# Side-chain replacements in a minibinder against a bacterial GntR-type protein

The target, a bacterial HTH gntR-type domain-containing protein: MYAQIMEQVIAKVMAGTWKAGAPLPSIRELAAGSRVSVITVKRAYLELERAGVIVTRQGKGSFVAETLDATQTLAAQEFQSQLAGLLEAARKLGLDGRQIIERVEQALSSDPGMSKPMNPDRRKPE

The starting design, a 66-residue minibinder: PSPEEEFADLMRISLIVFEIMARYMARAIRKALGGGEEEREAARQIFRKLLAQARFIERKVREFLQ

In silico complex, binder last:
């Protein structure tokens, strides 16, 4: 029963009905509207908070976690992860720092996407 | 509960959430394949939320391994 409440909350978050930072109904409001016990809703909110979907502020209620608003930060973190993998592979090949830099420079010279600016008239984050 | 048991339970619930989100991603992909720009934008927004949950899981794994 509480899993169904969890799925209903996740559905509204995924559909964009409840945006990052948006307040959720109070536990009592949702229990009354869904005709389920307060205990059931409280458990669902606790599990959602443990999983990082919502945050609860004492005395203020529950809110959609701000971290669900994926941004350029995720791309930067992915770039750092890929860079760490590159350096590990270079270490296994016995490349020193100068050799690594040379290979990156060669790759940049061969990549047309890295040698041209993006068109700002058509660029929107997607 | 031990730190290992707390971590395992955290992973269990986090992956259940991820699976639910992935089902919405699959629906969004199907709509985008048969639709227009509105459907593709909706799929991109759902994908961003799925990525955010993946990053949450990765962060919790990293914290536990410290």
């Amino acid at each position: 029963m509480y899993a169904q409440i969890m799925e209903q909350v996740i559905a509204k978050v995924m559909a964009g009905t409840w945006k990052a930072g948006a307040p959720l109904p109070s536990i009592r409001e949702l229990a009354a509207g869904s005709r389920v016990s307060v205990i059931t809703v409280k458990r669902a909110y606790l599990e959602l908070e443990r999983a990082g979907v919502i945050v609860t502020r004492q005395g203020k209620g529950s809110f959609v976690a701000e971290t669900l608003d994926a941004t350029q930060t995720l791309a930067a973190q992915e770039f750092q992860s890929q860079l760490a993998g590159l350096l590990e592979a270079a270490r296994k090949l016995g490349l020193d720092g100068r050799q690594i830099i040379e290979r990156v420079e060669q790759a940049l010279s061969s990549d047309p996407g890295m040698s041209k600016p993006m068109n700002p008239d058509r660029r929107k984050p997607e | 509960p031990s730190p290992e048991e707390e971590f395992a339970d955290l992973m269990r619930i986090s992956l259940i959430v991820f699976e639910i989100m992935a089902r919405y991603m699959a629906r969004a992909i199907r709509k985008a394949l048969g639709g227009g720009e509105e459907e593709r934008e909706a799929a991109r927004q759902i994908f961003r939320k799925l990525l955010a949950q993946a990053r949450f899981i990765e962060r919790k794994v990293r914290e536990f391994l410290q």

The site centers on a hydrophobic patch formed by target M6, I10, A11, V13 and M14 on one helix, together with A51, G52 and V53, where another helix runs into a loop. The target's charged E7, E47 and R50 border the patch, and its L68 and L74 extend the nonpolar surface.

The binder covers this site with two helices. Helix 1 lays I13, V17, I20, M21 and Y24 on the patch, flanked by salt bridges from D9 to target R50 and from R23 to target E7. Helix 2 contributes I46, K49, A52, Q53, R55 and F56. All structures here are computed, so every effect on binding is a prediction rather than a measurement.

Each variant makes its replacements in the binder, starting from the best design so far.

## 1. I20R/R23K

In the starting design, I20 rests against target E7 and I10, while R23 pairs with that same glutamate. For the I20R/R23K variant, predicted affinity falls relative to the start. The binder cannot be placed reliably, so there are no new contacts to read. A charge beside the target's nonpolar I10 is a plausible cost, though K23 may contribute.

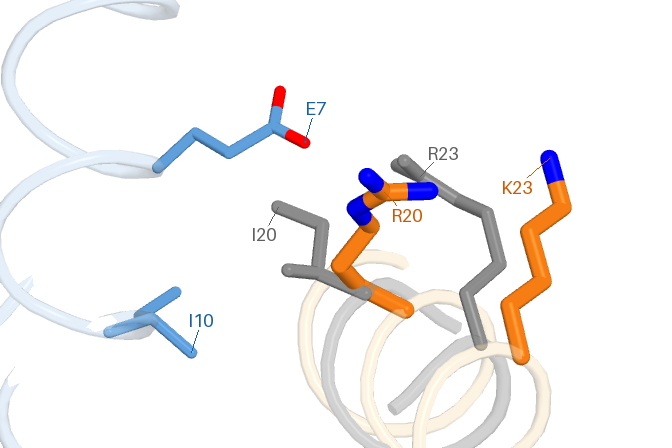
I20R/R23K overlaid on the earlier pose, with old side chains in gray, new ones in orange, and target E7 and I10 in blue. In every panel, a dashed line is a polar contact in that particular model; the description keeps to bonds found in a majority of the models.

## 2. I13L/M21Y

Binder I13 touches target M6 and E47, and M21 lies against target M14. According to the structural model, I13L/M21Y decreases binding. No dependable pose emerges. Both new residues are largely hydrophobic, so the trouble may be shape, whether leucine's different branching or tyrosine's rigid bulk.

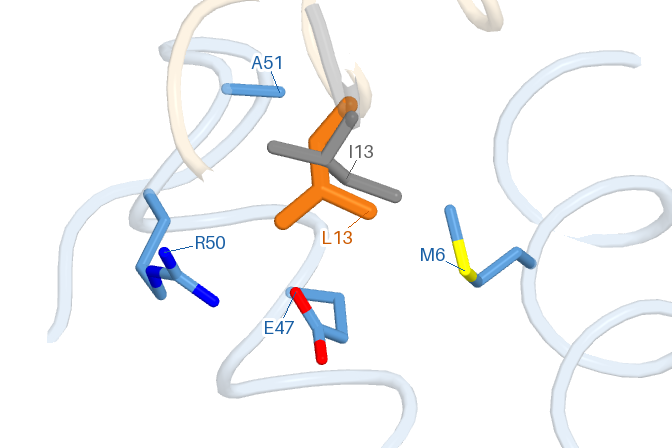
I13L overlaid on the earlier pose, near target M6, E47, R50 and A51.

## 3. V17N/R23E

Binder V17 sits among target I10, A51 and V53, and R23 bridges to target E7. The model suggests that V17N/R23E leaves affinity lower than before. The geometry is uncertain, but both replacements look chemically awkward: an amide would enter a nonpolar patch, and an acid would face another acid.

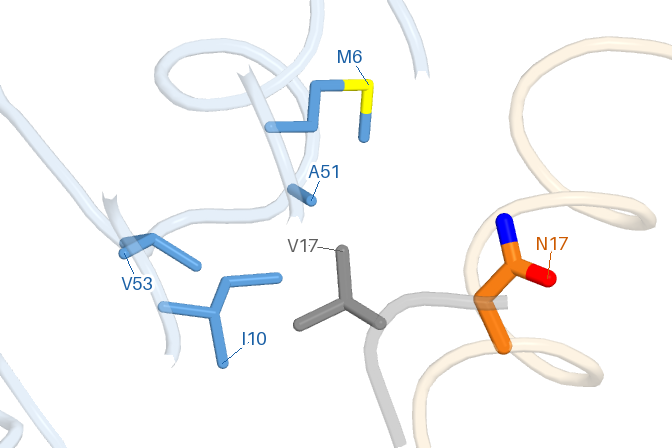
V17N overlaid on the earlier pose, among target M6, I10, A51 and V53.

## 4. R23A/R44M

This variant replaces R23, the partner of target E7, and R44, a helix 2 residue with no consistent target contact. For R23A/R44M, computed affinity drops, and the starting design remains the best so far. Without a trustworthy pose, the missing salt bridge cannot be separated from an indirect effect at position 44.

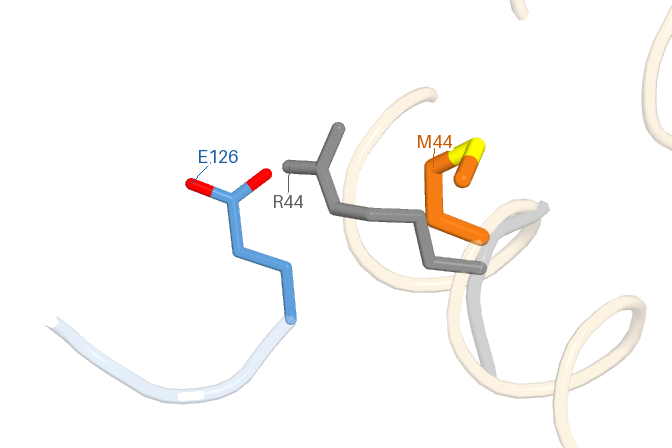
R44M overlaid on the earlier pose, with target E126.

## 5. I16Y/Q53M

Binder I16 makes no lasting contact, while Q53 hydrogen-bonds to the backbone of target A51. According to the structural model, I16Y/Q53M greatly increases binding, and both replacements are carried forward.

Y16 lies against target M6 and hydrogen-bonds to target E7, while M53 makes a nonpolar contact with target A51. Tyrosine seems well suited to this border, offering a ring to the methionine and a hydroxyl to the acid, although the gain belongs to the pair. Binder R23 loses its salt bridge, so that interaction appears dispensable here.

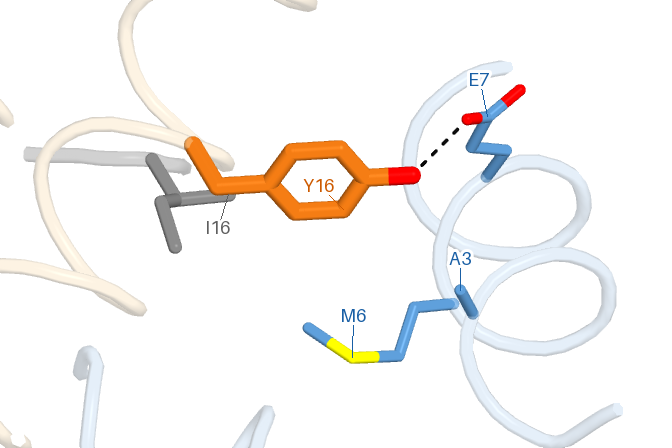
I16Y beside target A3, M6 and E7.

## 6. E6D/L51Q

Binder E6 only grazes target R50, and L51 has no regular partner on the target. The model suggests that E6D/L51Q lowers affinity. The binder shifts: D6 makes a backbone hydrogen bond with target R50, Q51 brushes target F79, and R23 regains its salt bridge. These contacts do not explain the loss, though aspartate's weaker helix preference might contribute.

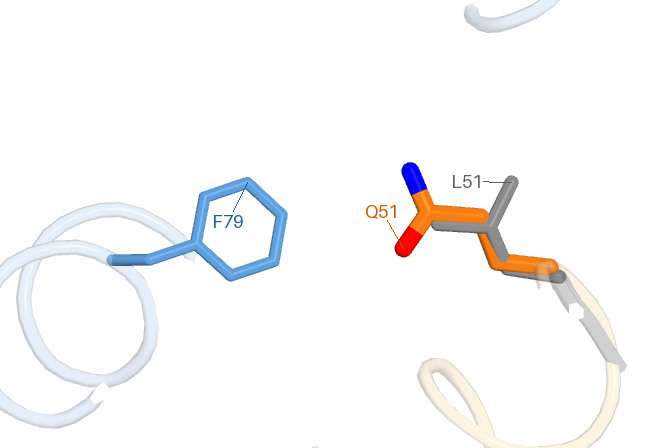
L51Q near target F79, with the old binder superposed on the new pose.

## 7. I46Y/A52F

On helix 2, I46 contacts target M14 and A52 contacts target L68. For the I46Y/A52F variant, predicted affinity falls below that of the best design so far.

Y46 reaches target M14 and A15, and F52 spreads over target T67, L68, T73 and Q77. The binder moves, however, and despite some further new contacts, Y16 loses its hydrogen bond, I13 leaves target M6 and K49 no longer packs against target V13. The rings probably gain their contacts at the expense of the existing fit.

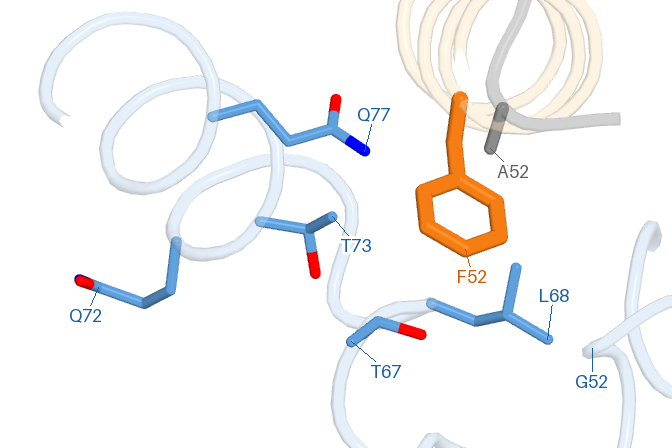
A52F with target G52, T67, L68, Q72, T73 and Q77.

## 8. L10F/V17E

Binder L10 leans on target R50, and V17 on target I10 and A51. According to the structural model, L10F/V17E sharply decreases binding. No reliable complex is obtained. Burying a carboxylate in the hydrophobic patch is the likeliest penalty, consistent with the V17N variant, but F10 could share the blame.

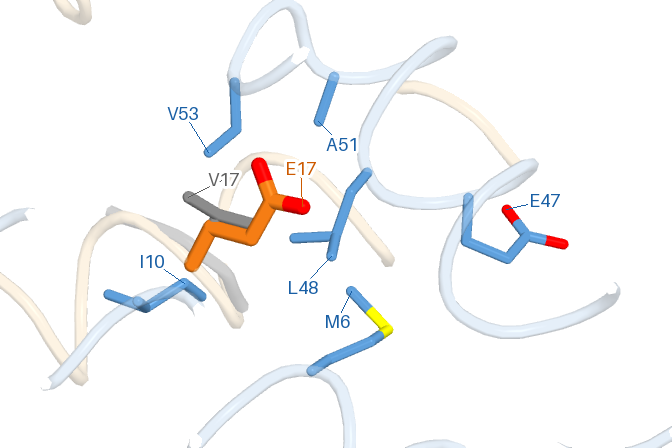
V17E overlaid on the earlier pose, among target M6, I10, E47, L48, A51 and V53.

## 9. D9W/A52Q

Binder D9 pairs with target R50 while lying near the like-charged target E47, and A52 touches target L68. The model suggests that D9W/A52Q leaves affinity far lower than before. The binder's placement is unresolved. Any relief of repulsion is presumably outweighed by losing the salt bridge, crowding position 52, or both.

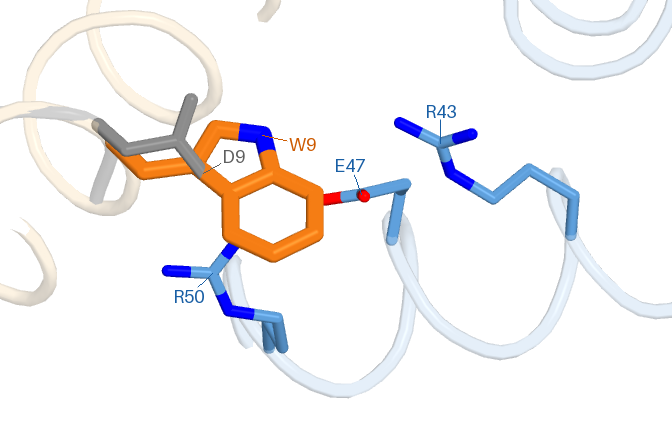
D9W overlaid on the earlier pose, near target R43, E47 and R50.

## 10. M25V/I46A

Binder M25 has no stable contact with the target, whereas I46 presses against target M14. For the M25V/I46A variant, predicted affinity rises, making this the best design so far.

Both smaller residues only skim target M14. The binder resettles so that Y24 reaches target A15, and K49 hydrogen-bonds to the backbone of target M14 while giving up its packing against target V13. Less bulk around the methionine may let the neighboring side chains seat better.

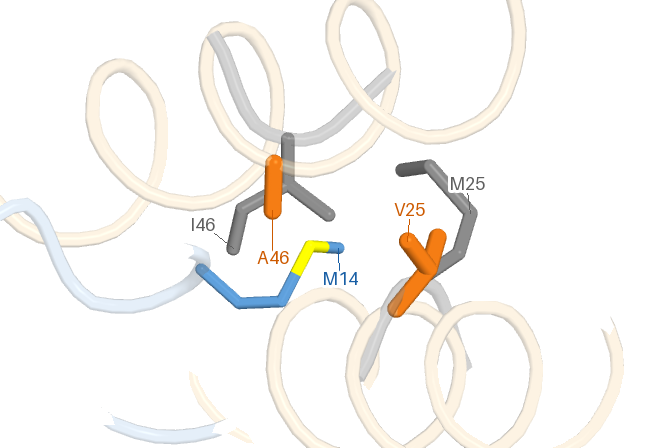
M25V/I46A around target M14.

## 11. I20R/A52L

Binder I20 covers target E7 and I10, and A52 meets target L68. According to the structural model, I20R/A52L weakens binding severely.

R20 forms a salt bridge with target E7 and still touches I10, while L52 contacts target L68 and A70. Yet the pose changes, and K49 loses a hydrogen bond to the backbone of target V13. The new ion pair may not repay the cost of partly burying arginine, and leucine may be too large beside the target loop.

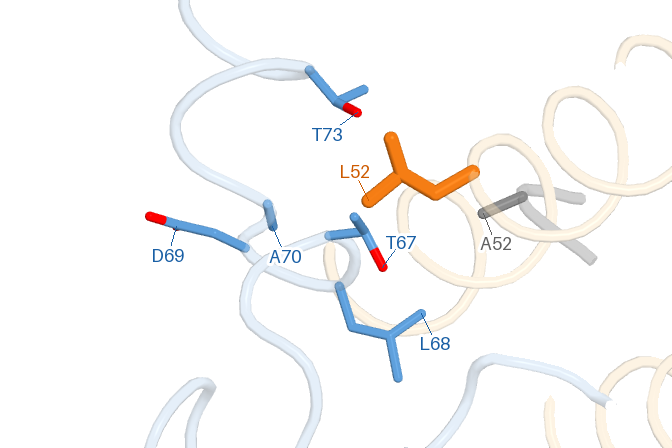
A52L against target T67, L68, D69, A70 and T73.

## 12. Y24I/A46G

Binder Y24 spans target A11, M14 and A15, while A46 just reaches target M14. The model suggests that Y24I/A46G leaves affinity lower. In an altered pose, I24 contacts target I10, A11 and M14, G46 stays marginal, and K49 loses its bond to the backbone of target M14. Glycine may loosen helix 2, although this pair does not separate that from losing the ring.

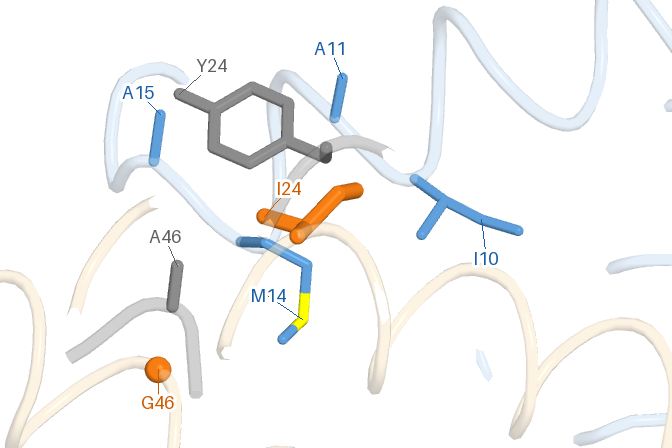
Y24I/A46G with target I10, A11, M14 and A15.

## 13. L10E/M53Q

Binder L10 now only brushes target R50, and M53, which here reverts to its starting glutamine, rests on target A51. For L10E/M53Q, predicted affinity rises, and both replacements are kept.

Q53 again hydrogen-bonds to the backbone of target A51. Binder Q45, R48 and K49 all engage target A70, R48 through a hydrogen bond to its backbone, while I13 and A52 lose their packing on target M6 and L68, respectively. E10 makes little contact with target R50 but complements its charge. Either that attraction or better anchoring of helix 2 could account for the gain.

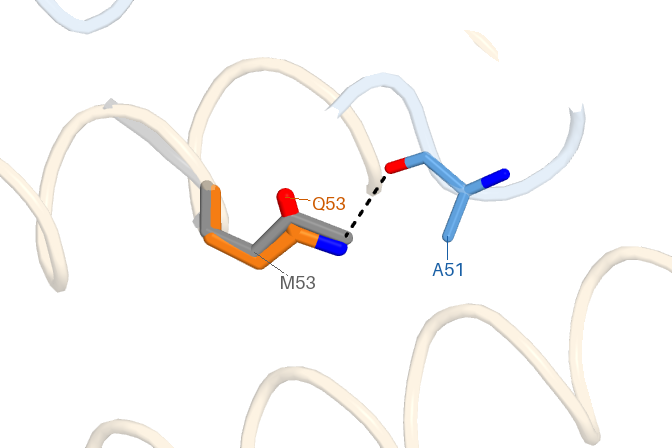
M53Q at target A51, with the old binder superposed on the new pose.

## 14. R48M/K49R

Both old side chains hydrogen-bond to the target backbone, R48 at A70 and K49 at V13 and M14. According to the structural model, R48M/K49R decreases binding. M48 lies against target A70 and L74 but cannot donate a side-chain hydrogen bond, and R49 holds target M14 while releasing V13 and A70. The lost bonds to the backbone are the likely cost.

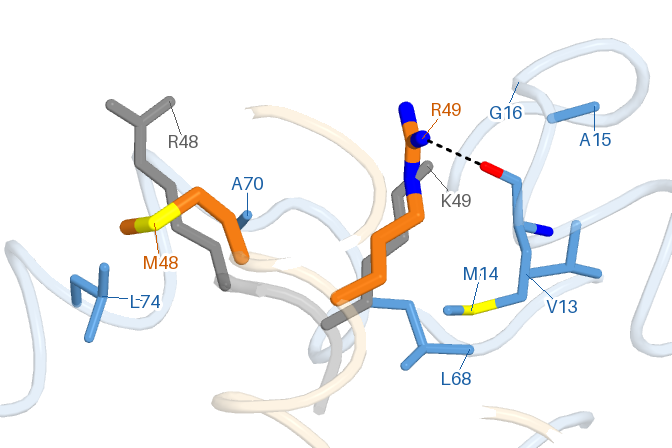
R48M/K49R with target V13, M14, A15, G16, L68, A70 and L74.

## 15. A46F/F56L

Binder A46 sits at the fringe of target M14, and F56 covers target A51 and G52. The model suggests that A46F/F56L reduces affinity.

F46 contacts target M14 and A15, while Y24 loses its hold on that alanine, and L56 scarcely reaches the surface the ring covered. New contacts from R55 to target E78 and from K60 to the backbone of target R50 do not compensate. Crowding at 46 would fit the earlier variants, but poorer coverage at 56 is also plausible.

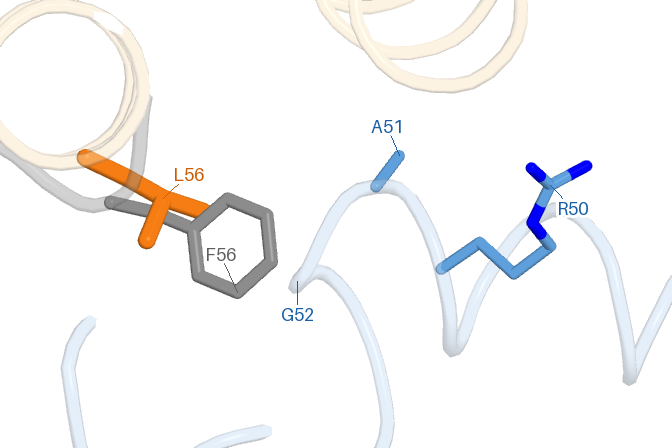
F56L over target R50, A51 and G52.

## 16. S14D/I20M

Binder S14 lightly touches target R50 and A51, and I20 sits against target E7 and I10. For the S14D/I20M variant, computed affinity falls steeply. The new residues keep the same partners, so the contacts offer no explanation. Aspartate might lose hydration without gaining a salt bridge, or flexible methionine might fit less snugly than isoleucine.

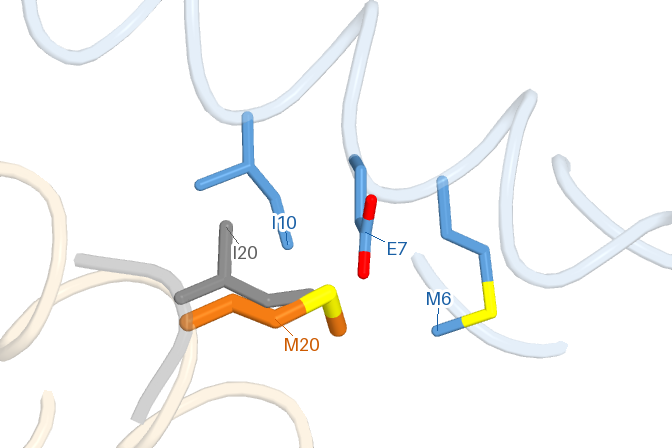
I20M beside target M6, E7 and I10.

## 17. E10D/Y24I

Binder E10 is at the edge of target R50, and Y24 lies on target M14 and A15. According to the structural model, E10D/Y24I leaves binding essentially unaffected, and neither replacement is kept.

D10 forms a salt bridge with target R50, I24 contacts target I10, A11 and M14, and R55 loses a hydrogen bond to target Q77. Isoleucine may be acceptable at 24, which would implicate glycine in variant 12, or the new salt bridge may mask its cost.

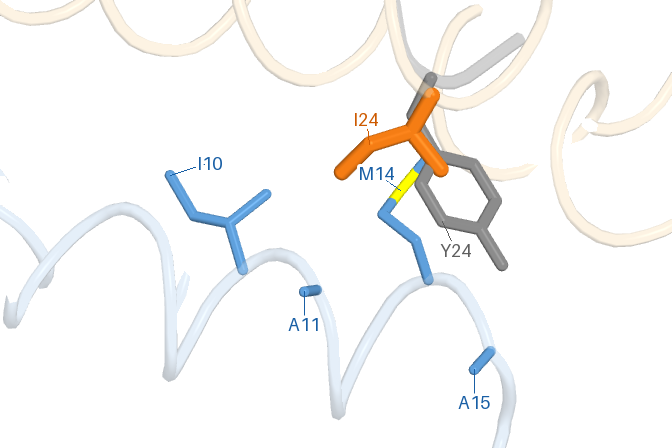
Y24I against target I10, A11, M14 and A15.

## 18. V25N/A52G

Both old residues make only glancing contacts, V25 with target M14 and A52 with target T67 and L68. The model suggests that V25N/A52G leaves affinity much lower than before.

N25 has no steady partner, and G52 remains near the loop. As the binder shifts, Y16 leaves target M6, and Q45's packing and R48's hydrogen bond at target A70 disappear. Asparagine and glycine are both poor helix formers, so a less stable scaffold may underlie these scattered losses.

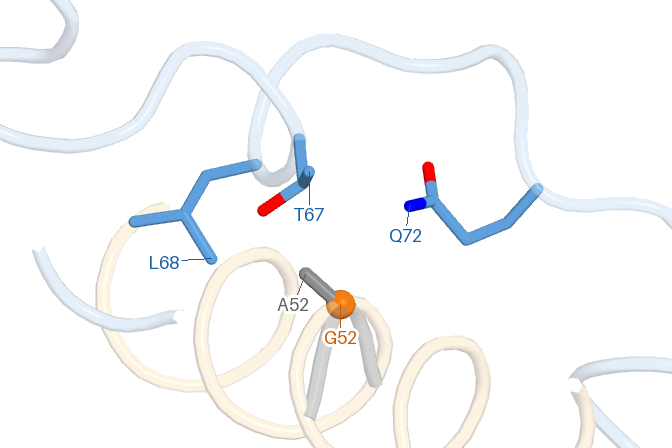
A52G near target T67, L68 and Q72, with the old binder superposed on the new pose.

## 19. K31R/F47L

Neither K31 on helix 1 nor F47 on helix 2 consistently touches the target. For the K31R/F47L variant, predicted affinity stays about level, and the pair is not adopted. The new side chains also stay clear of the interface and preserve charge and hydrophobic character, which probably explains the tolerance.

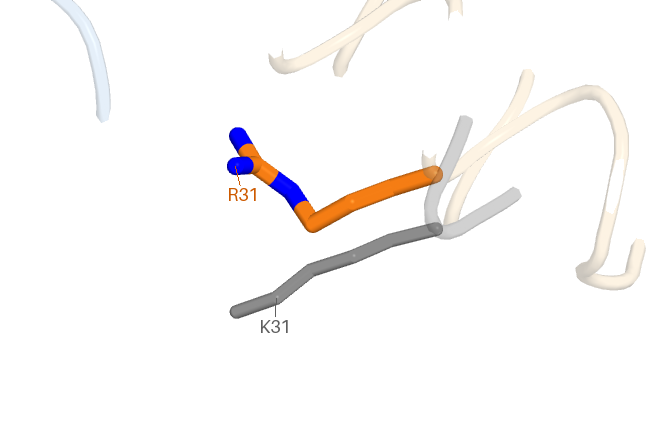
K31R, with no target residue close enough to be drawn.

## The best design and what the target wants

The best design overall comes from variant 13: PSPEEEFADEMRISLYVFEIMARYVARAIRKALGGGEEEREAARQAFRKLLAQARFIERKVREFLQ

It differs from the start by L10E/I16Y/M25V/I46A and is predicted to bind far better, with a confidently modeled interface.

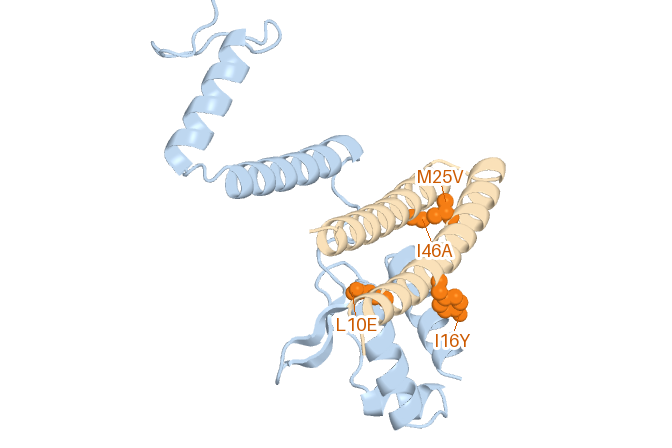
The final complex, with the target in pale blue, the binder in pale orange and the side chains that differ from the start as orange spheres.

The predictions favor a hydrophobic face on binder helix 1, with V17, I20, M21 and Y24 covering target I10, M14, A15 and A51, and I13 lying against target E47. At the rim, they favor tyrosine at 16 to meet target M6 and E7, and acids at 9 and 10 near target R50.

On helix 2, they favor long hydrogen-bond donors that reach the target backbone: R48 to A70, K49 to V13 and M14, and Q53 to A51. Binder R55 adds a hydrogen bond to target Q77, and the ring of F56 covers target A51 and G52. Alanine is preferred at 46 and 52, where variants with either larger residues or glycine fare worse.

The predictions argue against polar or charged residues at binder position 17, arginine at 20, and bulk that gains local contacts while disturbing the rest of the interface. Because the replacements come in pairs, each single-position preference remains an inference.